Designing a nanobody against a bacterial protein

The target is a bacterial protein listed as Immunoglobulin, or possibly one domain of it.

Target sequence: MNLTRYEQETIVNYNAGEQTATLYTRDKAVMRKLDALVADFPGTYSLTNQDEVSRTYSFPKSYVSYRKPRAVSAEQRERARVRMTQINSTDNSHKKEKNTYHVE

Starting nanobody, numbered sequentially along the chain: EVQLLESGGGLVQPGGSLRLSCAASGFSFSYYAMSWVRQAPGKGPEWVSGIFFDPDVTYYADSVKGRFTISRDNSKNTLYLQMNSLRAEDTAVYYCAKVKGYINGVEYVDYRGQGTLVTVSS

Every structure and binding outcome here comes from computation rather than experiment.

1. Does F52→H, replacing a binder CDR2 ring that lies against the target's helical residues D35, V38 and A39, favour binding or disfavour it? It strongly disfavours predicted binding, so the starting design remains the template for the next mutant. No reliable pose emerges. Histidine is smaller and more polar, and probably covers V38 and A39 poorly.

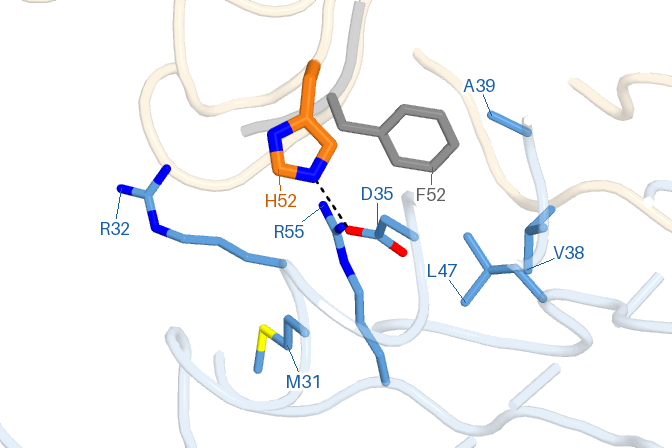
F52→H near target D35, V38 and A39, with the old side chain gray, the new one orange and target residues blue. Dashes in these pictures mark polar contacts in a single prediction; the text counts only contacts that most of the models share.

2. Is pairing F52→E with Y59→F harmful or helpful, given that both original CDR2 rings touch target A39? Very harmful, the prediction suggests. The mutant cannot be placed with confidence. Glutamate may be repelled by target D35, though this pair alone cannot separate the two substitutions.

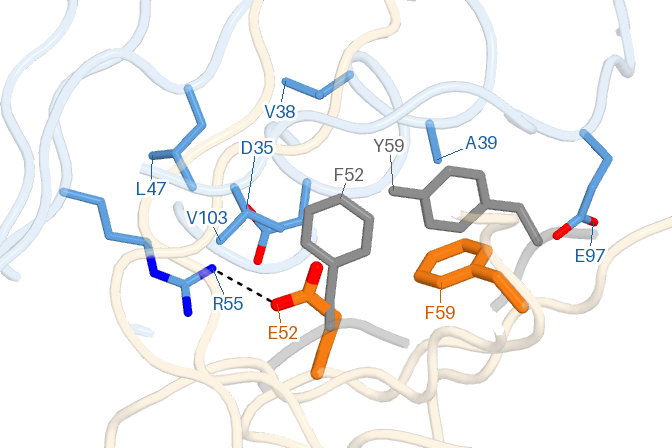
F52→E and Y59→F, with target residues including D35, V38 and A39.

3. Can you tell me whether F52→M, at the same contact with target D35, V38 and A39, improves or worsens binding? It worsens predicted binding greatly. The bound arrangement is uncertain. Methionine is hydrophobic but flexible, which suggests that the site needs phenylalanine's flat, rigid shape as well as its nonpolar surface.

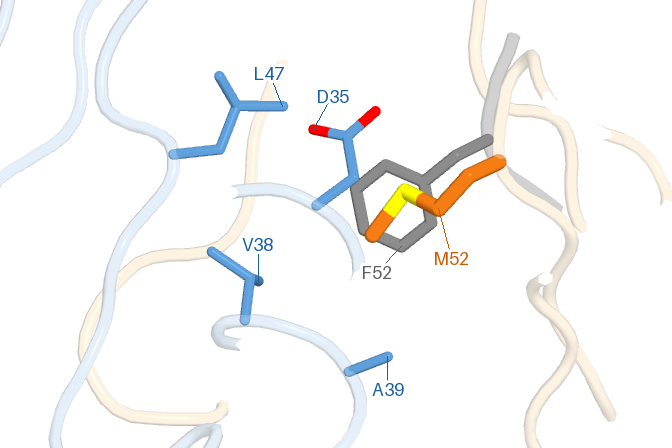
F52→M beside target D35, V38, A39 and L47.

4. Is binding preserved with T58→D, at a CDR2 position with no consistent target contact? Preserved and improved, by prediction, and this mutant becomes the template. The aspartate makes no lasting contact either, so the contacts leave the gain unexplained.

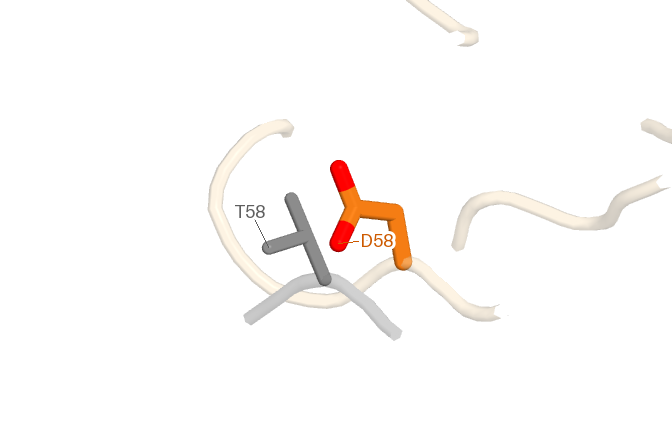
T58→D, with no target residue near enough to draw.

5. Does G101→E, replacing a CDR3 glycine that grazes target L47, favour binding or disfavour it? It disfavours modelled binding, and the template keeps glycine. Glutamate only brushes target L47 and T48, perhaps bringing bulk and charge to the interface without a useful partner.

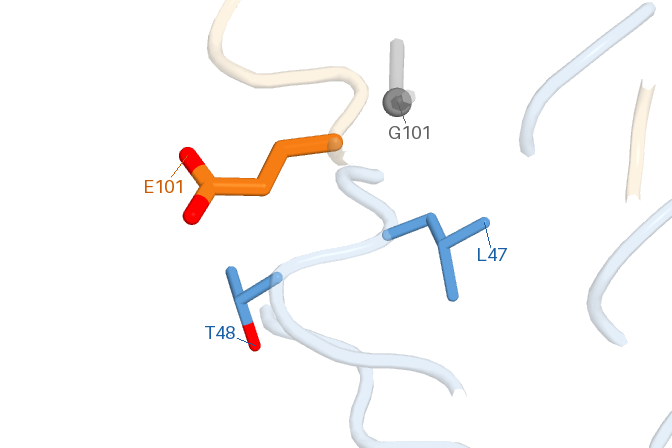
G101→E beside target L47 and T48.

6. Is Y32→H with G105→Q harmful or helpful? In CDR1, Y32 rests against target Q50, D51 and E52 and hydrogen-bonds to the E52 backbone, while G105 in CDR3 shares a backbone hydrogen bond with target P42. The pair is predicted to be very harmful. No dependable pose is found. Losing either tyrosine's broad surface or glycine's backbone freedom could be responsible.

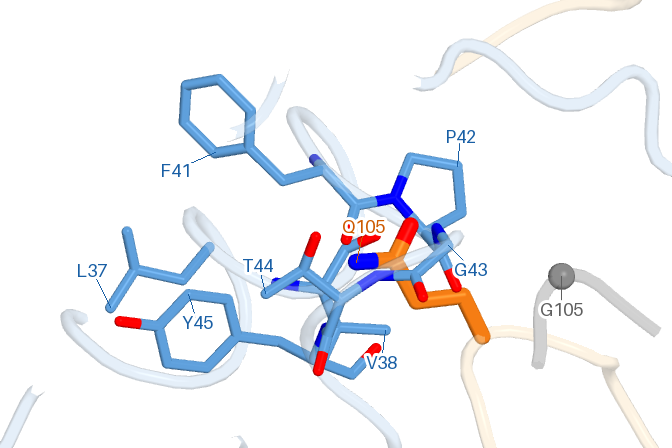
G105→Q near target V38, P42 and G43, with the mutant overlaid on the template's pose.

7. Can you tell me whether D54→L, replacing a CDR2 aspartate that sits against target R32 and forms a salt bridge with it, improves or worsens binding? It sharply worsens computed binding. The mutant has no convincing placement. Leucine cannot pair with arginine's positive charge, so the missing salt bridge is a likely cause.

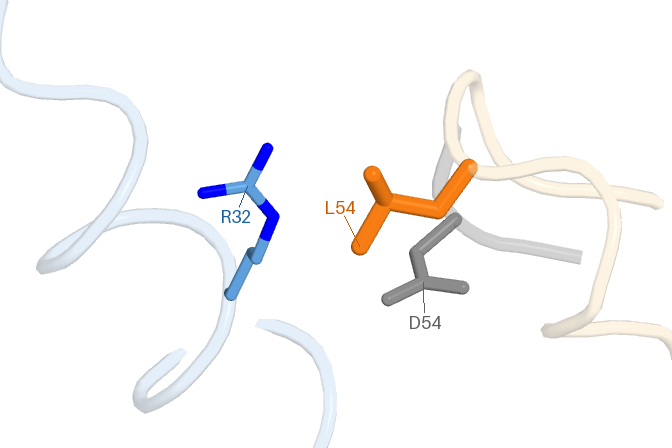
D54→L beside target R32.

8. Is binding preserved with V106→Q, where the CDR3 valine has no persistent contact with the target? No, it is predicted to be greatly reduced. Glutamine also lacks a regular partner, so direct contacts do not account for the loss.

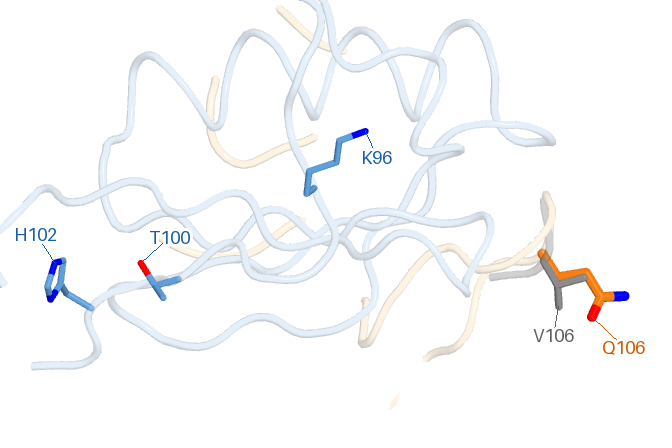
V106→Q with target K96, T100 and H102.

9. Does D54→S, again replacing the binder's salt-bridge partner for target R32, favour binding or disfavour it? It heavily disfavours predicted binding. No trustworthy pose results. Since small, polar serine fares poorly just as leucine does, the negative charge is probably what matters.

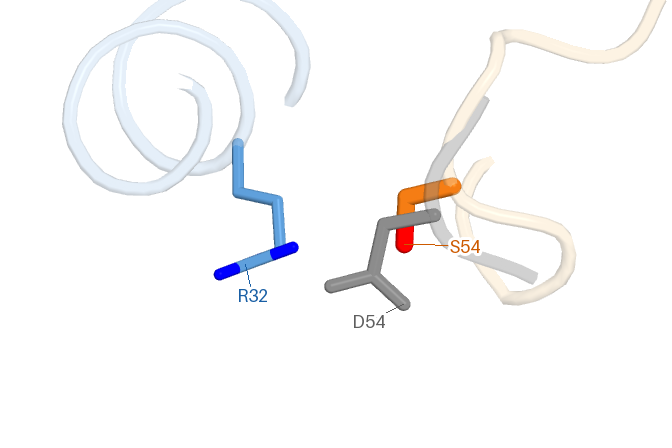
D54→S beside target R32.

10. Is V57→I with G101→A harmful or helpful, when V57 in CDR2 leans on target D35 and G101 in CDR3 hardly reaches target L47? Very helpful, according to the prediction, and both join T58→D in the template. I57 now spans target R32, D35 and A36, while A101 settles against target T48. Each adds one carbon and plausibly fills a small gap, but their separate contributions are unknown.

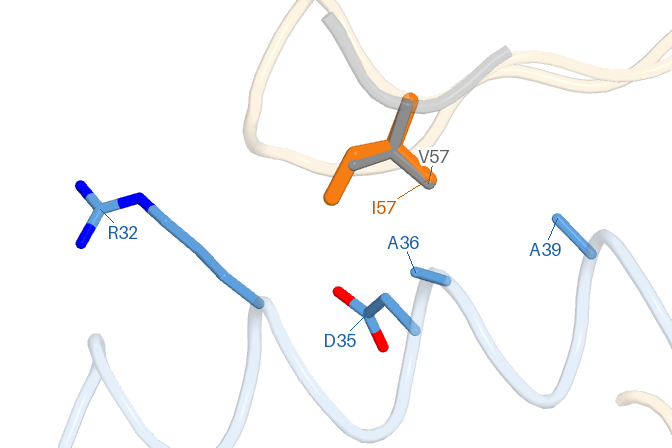
V57→I beside target R32, D35, A36 and A39.

11. Can you tell me whether F53→W, enlarging a CDR2 ring that lies across target K28, M31 and R32, improves or worsens binding? It worsens modelled binding considerably. W53 leaves those partners, touching target D35 and L47 and hydrogen-bonding to D35. Elsewhere, binder Y32 loses its packing against target E52, and binder A33 loses a backbone hydrogen bond to target Q50. The larger ring seems difficult to fit without disturbing the interface.

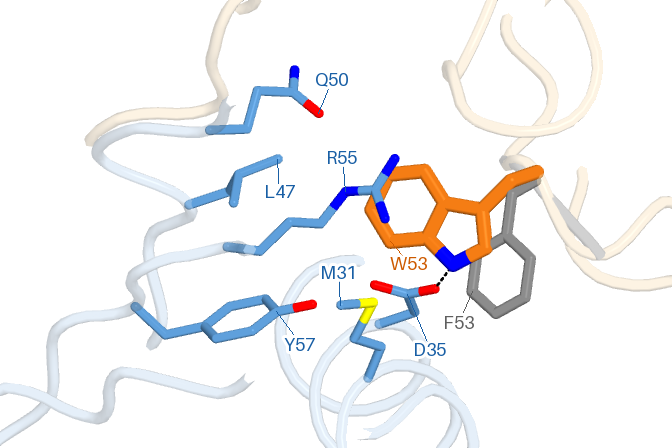
F53→W near target M31, D35 and L47, with the template overlaid on the mutant's pose.

12. Is binding preserved with F52→K, which removes the binder ring covering target D35, V38 and A39? No, predicted binding falls steeply. The mutant has no well-defined pose. Lysine could in principle pair with target D35, but it appears no better able than histidine, glutamate or methionine to stand in for a nonpolar ring.

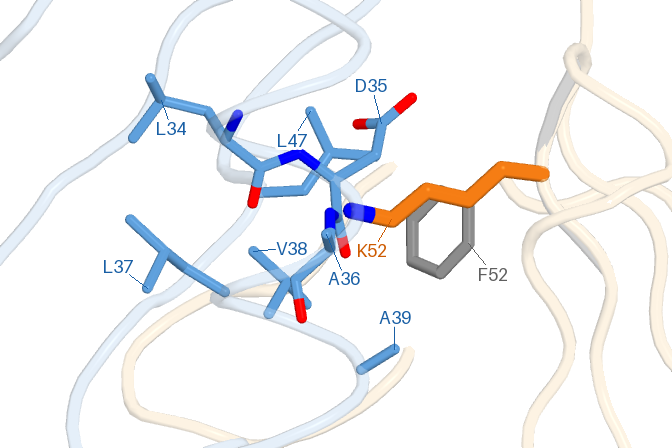
F52→K near target D35, V38 and A39, with the mutant overlaid on the template's pose.

13. Does F53→W with Y102→W favour binding or disfavour it? The template's F53 contacts target K28, M31 and R32, while Y102 in CDR3 touches target V38 and L47 and shares a backbone hydrogen bond with L47. The pair disfavours computed binding and is not kept. Here W53 retains the original partners and adds a hydrogen bond to target D35. W102 keeps V38 and the backbone bond, but trades packing against L47 for target P42, to whose backbone it also hydrogen-bonds. The extra bonds apparently fail to offset the cost of fitting one or both larger rings.

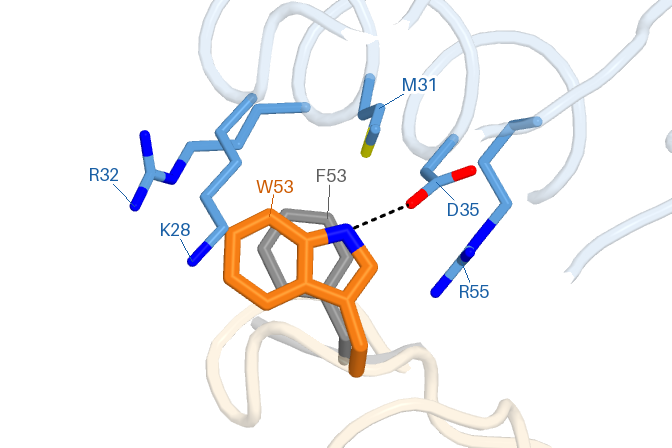
F53→W among target K28, M31, R32, D35 and R55.

14. Is Y31→K harmful or helpful, where the CDR1 tyrosine touches target E52 and its backbone hydrogen-bonds to target R55? Neither, apparently: predicted binding is about the same, and the template keeps tyrosine. K31 retains both interactions, although its positive charge comes close to that of target K28. A bond made through the backbone may help explain this tolerance.

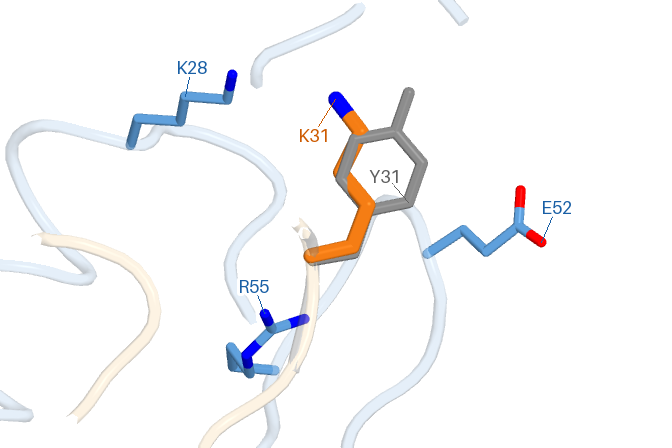
Y31→K near target K28, E52 and R55, with the template overlaid on the mutant's pose.

15. Can you tell me whether F53→T, shrinking the binder side chain that covers target K28, M31 and R32, improves or worsens binding? It is expected to worsen binding severely. No pose can be assigned reliably. Threonine is probably too short to cover methionine and the hydrocarbon stems of lysine and arginine. Taken with the tryptophan results, this suggests a site sized for phenylalanine.

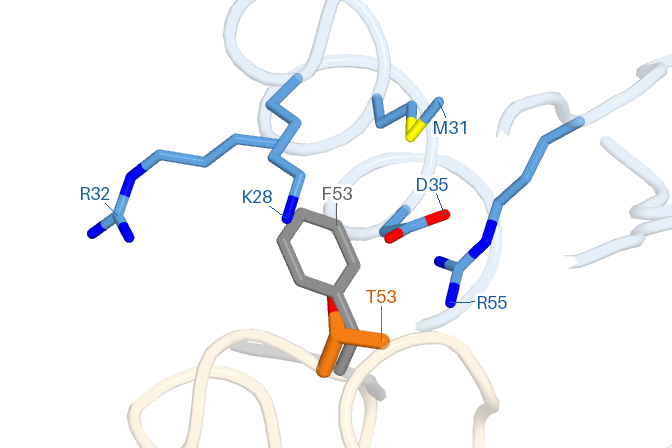
F53→T with target residues including K28, M31 and R32.

16. Is binding preserved with Y59→F alone, which removes the hydroxyl from the CDR2 ring touching target A39? Preserved and improved in the prediction, so the substitution enters the template. F59 still meets A39, whose methyl group may suit a less polar neighbour. This also points to F52→E as the likely problem in mutant 2, although the templates differ.

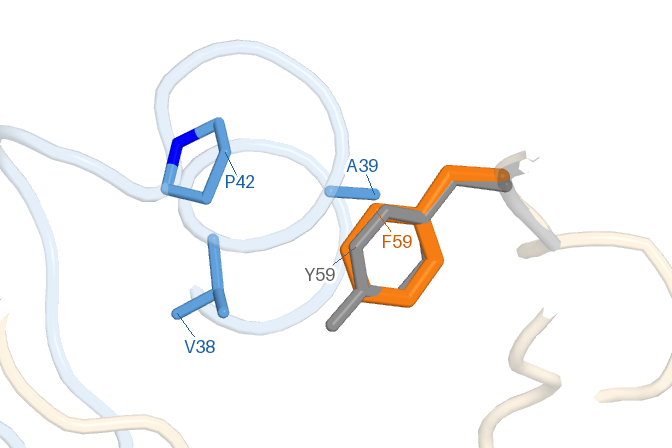
Y59→F beside target V38, A39 and P42.

17. Does G105→I, replacing the CDR3 glycine that bonds backbone to backbone with target P42, favour binding or disfavour it? It strongly disfavours predicted binding, and glycine stays. I105 keeps the hydrogen bond and adds packing against P42, but the binder shifts on the target. A bulky side chain may not fit the original arrangement, which would also be consistent with the earlier pair containing G105→Q.

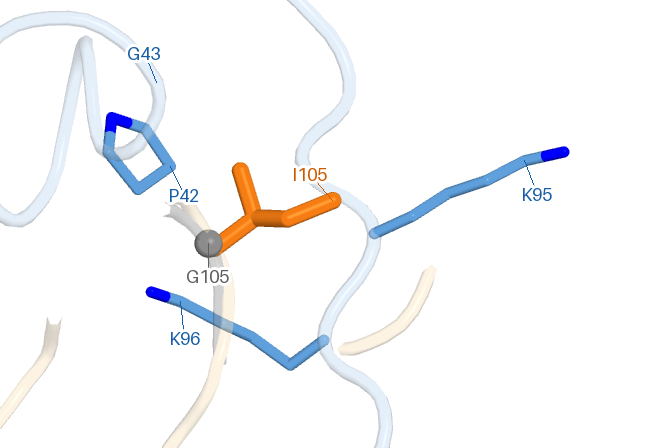
G105→I near target P42 and G43, with the template overlaid on the mutant's pose.

The best design overall is mutant 16, which carries V57→I, T58→D, Y59→F and G101→A. It has a confidently modelled interface and is predicted to bind far better than the starting nanobody.

Final sequence: EVQLLESGGGLVQPGGSLRLSCAASGFSFSYYAMSWVRQAPGKGPEWVSGIFFDPDIDFYADSVKGRFTISRDNSKNTLYLQMNSLRAEDTAVYYCAKVKAYINGVEYVDYRGQGTLVTVSS

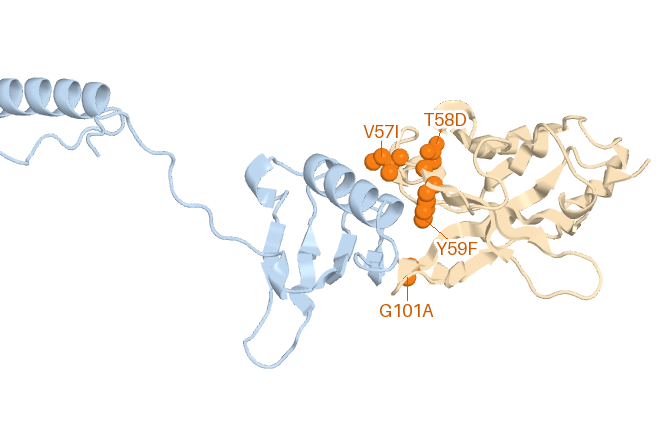
The whole final complex, with the target pale blue, the binder pale orange and side chains that differ from the start as orange spheres.

What, then, does this target want from a binder? Along the target's helical surface from K28 to A39, the predictions favour a closely fitted, mostly hydrophobic CDR2. That means phenylalanine at binder positions 52, 53 and 59, with aspartate at 54 to pair with target R32. They also favour binder I57 and A101, tested only together, and D58, for reasons the contacts do not reveal.

The other loops supply many backbone hydrogen bonds in the model. In CDR3, V99, Y102, N104 and G105 bond to target Q50, L47, S46 and P42 respectively, with tyrosine at 102 and glycine at 105 the best-supported choices. In CDR1, S28, Y31 and Y32 gather around target E52, and position 31 accepts lysine as well as tyrosine.

The predictions argue against polar or flexible replacements at binder position 52, a larger or much smaller side chain at 53, loss of the charge at 54, glutamate at 101 and bulk at 105. They also disfavour glutamine at 106, despite its lack of a lasting target contact. Overall, they favour modest refinements that preserve the aromatic core and the salt bridge over larger side chains that gain a contact at the expense of the existing fit.